A binder for this site on the DinB-like domain-containing protein from Bacteroidota faces a mixed chemical problem. Aromatic rings, methionine and proline lie among charged side chains and exposed loop backbone, so it must cover nonpolar surface while providing for the polar groups it takes away from water. All structures here are modeled, and every effect on binding is a prediction rather than a measurement.

Target sequence: MLRMVDIIHHRESIFEQLRKLDADKKPEFGVMTPQHMVEHLAYVVRFSNGKLPQKLHYRDEKAEKFKQYTIYTDRELMPGFKAPMLGDEPARLVHTDINAALANLHQELEDFDAFFANMPDAKPVSPTLGELDYKEWVIFHNKHFKHHLKQFGLA

Starting minibinder: SNIFAGYKGQLRALEEKLREIFDTLGDVMSRAQHKGVVRGTAEELGLPKEVTDALIEQFEKSTVDEFLDYLRRLQ

Co-folded model of the target and the binder:
Amino acid sequence: MLRMVDIIHHRESIFEQLRKLDADKKPEFGVMTPQHMVEHLAYVVRFSNGKLPQKLHYRDEKAEKFKQYTIYTDRELMPGFKAPMLGDEPARLVHTDINAALANLHQELEDFDAFFANMPDAKPVSPTLGELDYKEWVIFHNKHFKHHLKQFGLA
Amino acid sequence: SNIFAGYKGQLRALEEKLREIFDTLGDVMSRAQHKGVVRGTAEELGLPKEVTDALIEQFEKSTVDEFLDYLRRLQ
């Protein structure tokens, strides 16, 4: 199985796989449907592309510990960790079907690229990790995408 | 018969992963976050719902350290 080390920079391969995903496939863990997962990824990408700015939800000391763990180790994201802005249930779906949700996710990633091309020194706030620069956001998104791809047997 | 029988490998992996996480981040996580990580990690390791639910029930009665010791005793 190929390693999914740089998903964000090789996104075309992931979209090829996601377009083939059965919309009714059951997750290997958690409770999300495939469309909930795609919409969740897009929602979180919006934190980093200027379209949905966030404020930090933790005290600085807590956020720094999570940042060191998440960004500056090789550890995967913690399964089952609930960020404070997320509820216990998957958010309501916004798109009519998974194909519309995938088109939106693709656009959010294009907007991420454009945002940092325009503002290379920007540090959009992660609600749990604090300010992240471009390289730190790429690391986070790679881990976040990998986590959810594993949820459906794609990583 | 014991519902944990046959899962010693997964229980050992669960304890190891939880010790790593909680030793690093445990003091900055809420109790709800601790519980979510226990459940999520058990599910990722393939423990069935019956076993995972029993582990969560025990977790709710325990401190983190007591729960980790409990997992060790199940091995």

Each mutant is compared with the reference, the best design so far, which is initially the starting minibinder.

The substitution E43->G removes a side chain in the binder's second helix, where E43 rests against target F29 and hydrogen-bonds to the backbone of target G30. Predicted binding is essentially unchanged. Glycine keeps no steady contact, which suggests that the glutamate's interactions are worth little on balance.

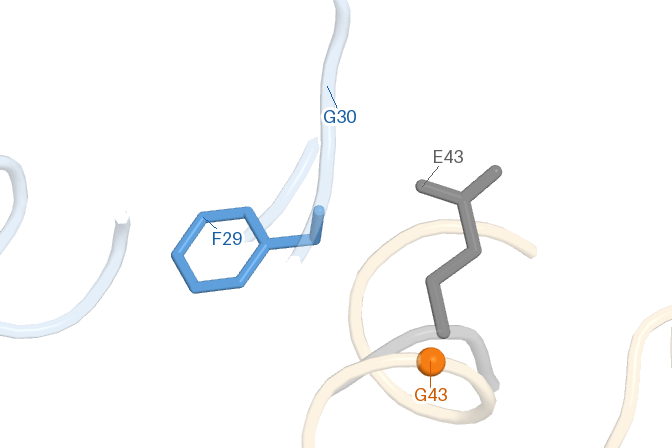
E43->G beside target F29 and G30, with the old side chain gray, the new residue orange and the target blue. Dashes in these pictures mark polar contacts in a single prediction; only those that persist from model to model count as bonds in the text.

In G40->L/T41->V, both original residues graze target P79, and G40 also grazes target G80. Predicted binding is much weaker, and the binder cannot be placed with confidence. Leucine may crowd the target loop where glycine fits, although its effect cannot be separated from that of valine.

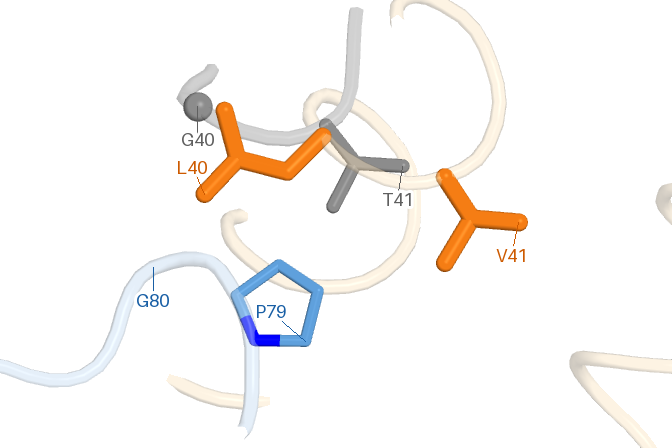
G40->L/T41->V near target P79 and G80.

Q33->W replaces a second-helix glutamine that lies against target F81 and hydrogen-bonds to target Y58 and the backbone of target K82. The result is much weaker predicted binding, with no reliable bound arrangement. The bulky indole probably cannot reproduce the amide's combination of donor and acceptor.

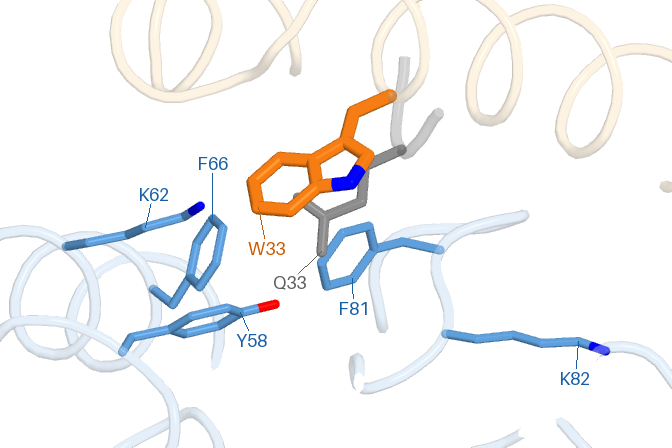
Q33->W among target Y58, F81 and K82.

E43->N puts a shorter, neutral amide in place of the glutamate touching target F29 and G30. Predicted binding stays about level. Asparagine only brushes F29, binder Q33 gains a hydrogen bond to target K62, and binder M29 and V37 lose contact with target F81 and M78, respectively. Again the glutamate appears dispensable.

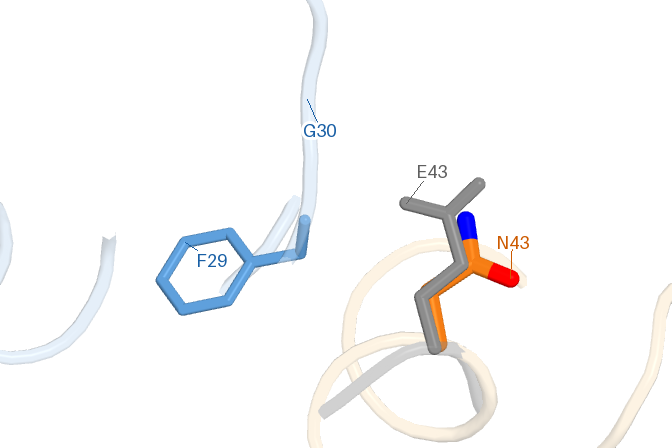
E43->N beside target F29 and G30.

Q33->F/E44->L changes the glutamine bonded to target Y58 and K82, along with a second-helix glutamate that touches target P79 and pairs with target K150, close to target E76. This mutant is predicted to bind much more weakly, and its contacts are too uncertain to describe. Loss of the amide is a plausible cause, given the tryptophan result, so leucine cannot be judged separately.

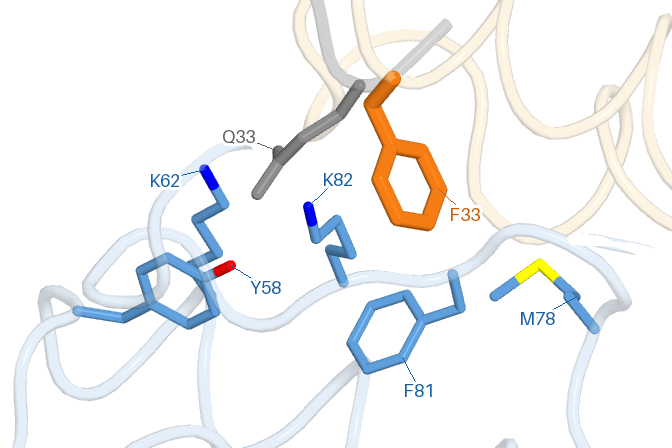
Q33->F among target Y58, F81 and K82.

M29->E/E44->Y replaces a binder loop methionine lying on target F81 and the glutamate beside target E76, P79 and K150. Predicted binding weakens. The new glutamate pairs with target K62 and touches F66, while tyrosine meets target F29, P79 and K150 and hydrogen-bonds to E76 and K150. These gains may be outweighed by losses elsewhere: binder Q33 releases target Y58, and binder V37 leaves target M78.

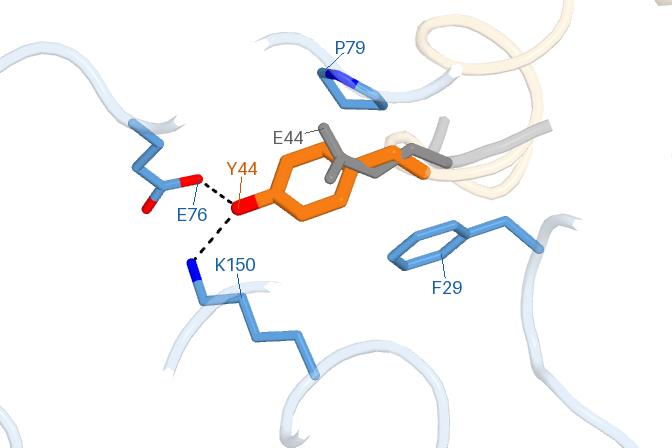
E44->Y with target F29, E76, P79 and K150.

E44->M alone exchanges that glutamate, with its P79 contact and K150 salt bridge, for a flexible nonpolar chain. Predicted binding is stronger, and this mutant becomes the reference. Methionine lies against target F29 and P79, and binder M29 now also reaches target M78. Better nonpolar packing and relief of repulsion from target E76 probably more than repay the lost salt bridge.

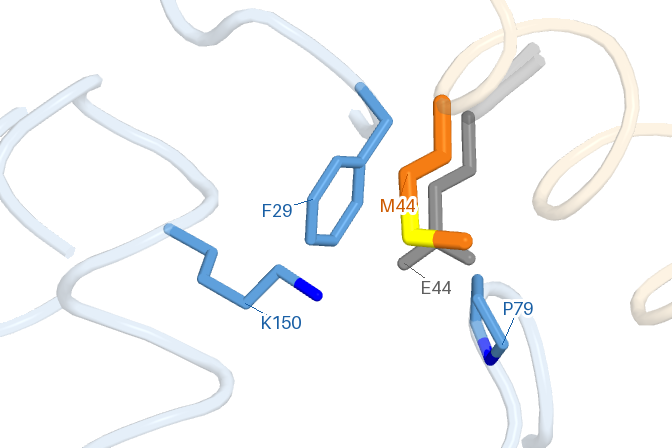
E44->M with target F29, P79 and K150.

L14->A/K35->R alters one residue in each of the binder's first two helices, neither in sustained contact with the target. The pair gives weaker predicted binding. The replacements make no lasting contact either, though binder V37 loses target M78. Direct contacts do not explain the result; the binder's own packing may be disturbed.

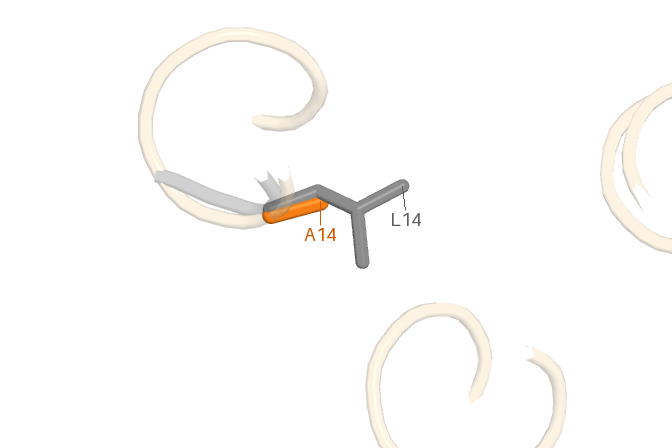
L14->A, with no target residue close enough to draw.

T24->K/Q33->F replaces a first-helix threonine resting on target Y69 and the glutamine that engages target Y58, F81 and K82. Predicted binding is far weaker, and no trustworthy complex emerges. Lysine may contribute, but the outcome resembles those of the earlier aromatic substitutions at binder position 33.

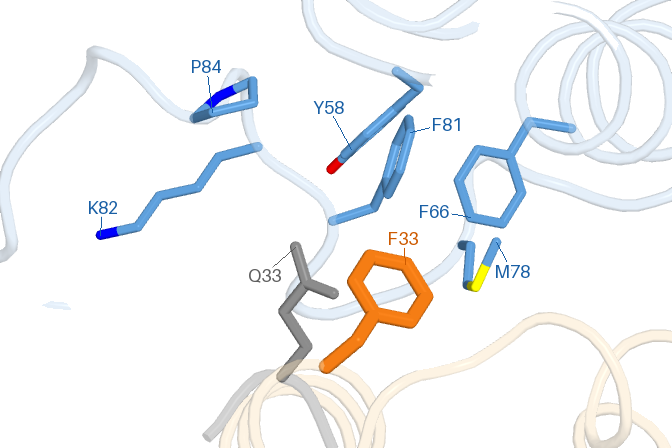
Q33->F surrounded by target Y58, F66, F81 and K82.

T24->H puts an imidazole where threonine touches target Y69. There is little change in predicted binding, and the reference keeps threonine. Histidine retains Y69 and adds packing and a hydrogen bond with target R75, perhaps only enough to offset the cost of removing water from these polar groups.

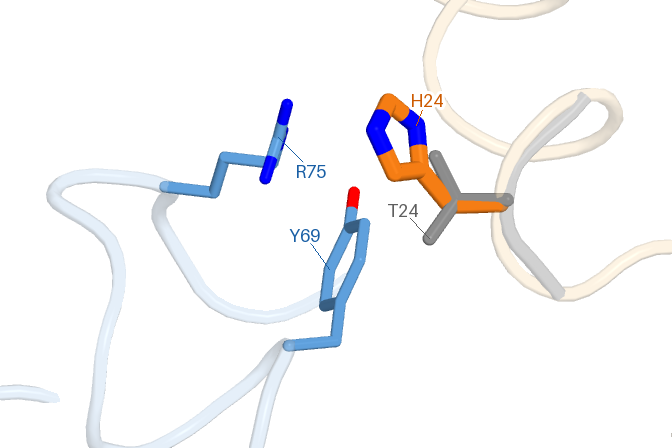
T24->H beside target Y69 and R75.

Q33->V places a small branched side chain where glutamine meets target Y58, F81 and K82. Much weaker predicted binding follows. Valine still touches F81, but the hydrogen bonds vanish, and binder M29 and V37 lose target F81 and M78, respectively. Since both small and large replacements fare poorly, the amide's polar contacts seem to matter, possibly by holding neighboring residues in position.

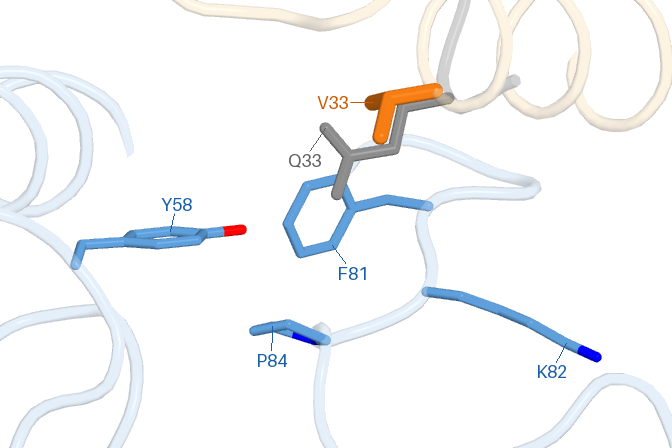
Q33->V near target Y58, F81 and K82.

E20->Q/G40->I neutralizes a first-helix glutamate paired with target R75 and enlarges the glycine that skims target F29, P79 and G80. Binding is predicted to be weaker. Glutamine touches R75 without a salt bridge, and isoleucine settles against the residues that glycine skims. Binder Q33 trades its bond to the target K82 backbone for one to K62, while binder M29 and V37 lose target F81. The lost charge, a displaced target loop or both could be responsible.

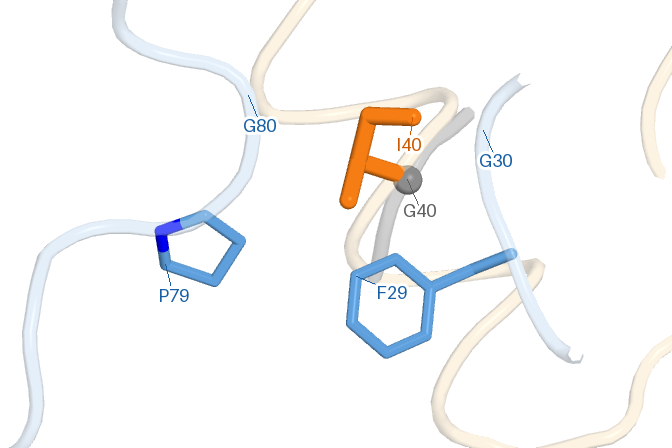
G40->I against target F29, G30, P79 and G80.

I21->K/E43->R introduces positive charges in place of a first-helix isoleucine on target M78 and the glutamate at target F29 and G30. Predicted binding weakens sharply. Lysine still reaches M78, whereas arginine merely grazes target E28; binder M44 gains target K150, and binder V28 loses target K65. Because position 43 tolerates other changes, a charge beside nonpolar M78 is the likelier cause, though it is not isolated here.

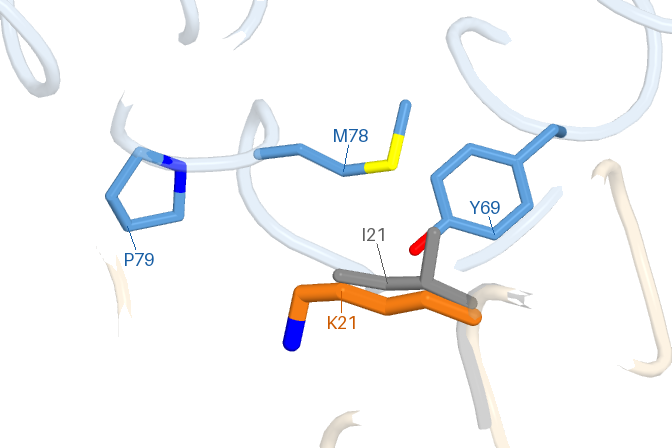
I21->K near target Y69, M78 and P79.

I21->W/Q33->L changes the same isoleucine on target M78 and the glutamine bonded to target Y58 and K82. The prediction is for much weaker binding. Tryptophan spreads over target Y69, M78 and P79 and hydrogen-bonds to Y69, but leucine retains only target F81, which binder M29 loses. The missing amide could account for the outcome, leaving the value of tryptophan unknown.

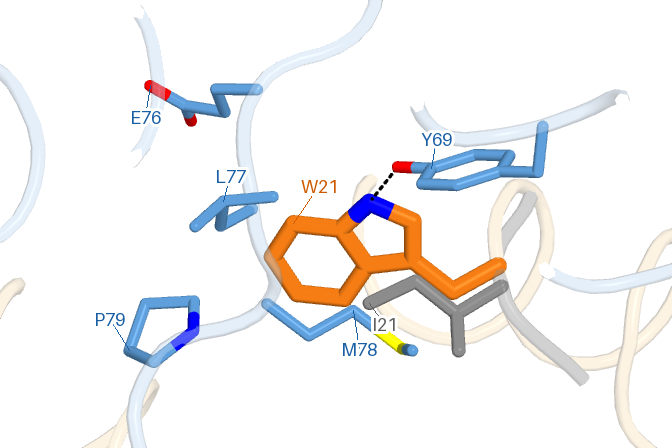
I21->W with target Y69, M78 and P79.

T24->F sets a phenyl ring where threonine meets target Y69. Predicted binding is about the same, so the substitution is not kept. Phenylalanine contacts target Q68, Y69 and T73, and its backbone hydrogen-bonds to target K65. Broader contact here apparently brings little net benefit.

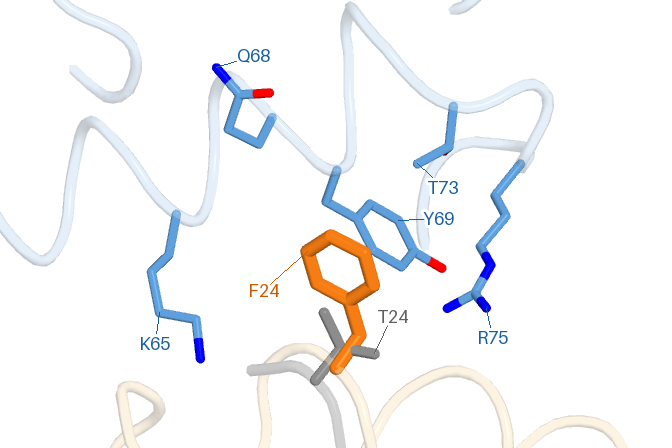
T24->F among target K65, Q68, Y69 and T73.

E20->D/T24->H shortens the acid paired with target R75 and replaces the threonine on target Y69. Predicted binding strengthens, making this mutant the reference. Aspartate keeps the salt bridge but no longer lies along R75, while histidine touches Y69 and R75 and hydrogen-bonds to the arginine. Histidine alone makes little difference, so aspartate appears to help in its presence, perhaps by letting both residues fit around R75. Aspartate alone is untested.

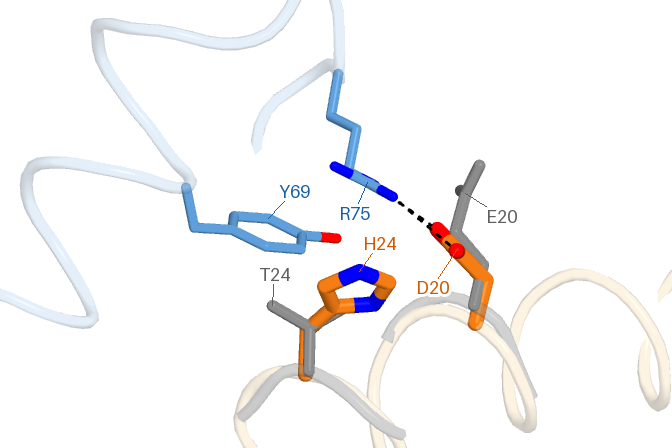
E20->D/T24->H beside target Y69 and R75.

The best design overall carries E20->D/T24->H/E44->M. Its predicted binding is much stronger than that of the starting minibinder, and its interface is modeled with confidence.

Final sequence: SNIFAGYKGQLRALEEKLRDIFDHLGDVMSRAQHKGVVRGTAEMLGLPKEVTDALIEQFEKSTVDEFLDYLRRLQ

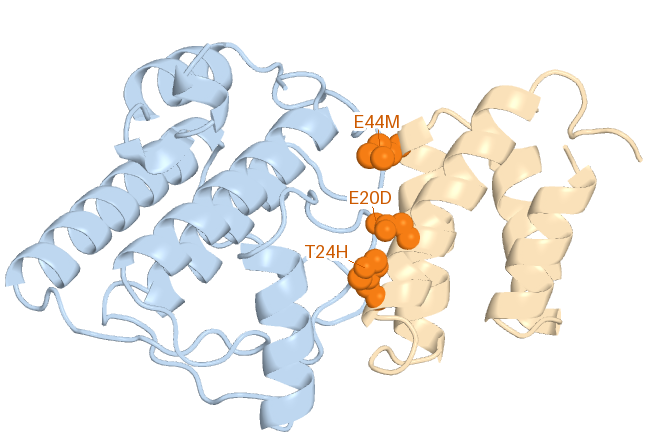
The final complex, with the target pale blue, the binder pale orange and the side chains changed by E20->D/T24->H/E44->M as orange spheres.

The predictions favor a nonpolar center with precisely placed polar contacts. Binder I21, L25, V28, M29 and V37 together cover target F66, Y69, M78 and F81, while binder D27 pairs with target K65; of these binder positions, only 21 and 29 are varied, and never alone. The clearest preference is for glutamine at binder position 33, bonded to target Y58 and the K82 backbone. Methionine is favored over glutamate at position 44, against target F29 and P79, and aspartate at 20 together with histidine at 24 suits target R75. Binder position 43 accepts glycine or asparagine, and position 24 accepts rings.

The predictions argue against aromatic or aliphatic replacements for binder Q33. Less certainly, because the evidence comes from paired substitutions, they also disfavor charge at binder positions 21 and 29, bulk at 40, loss of the acid at 20 and trimming of L14. Added contacts do not by themselves mean stronger predicted binding, particularly when the hydrogen bonds of binder Q33 or the packing around target M78 and F81 are lost in exchange.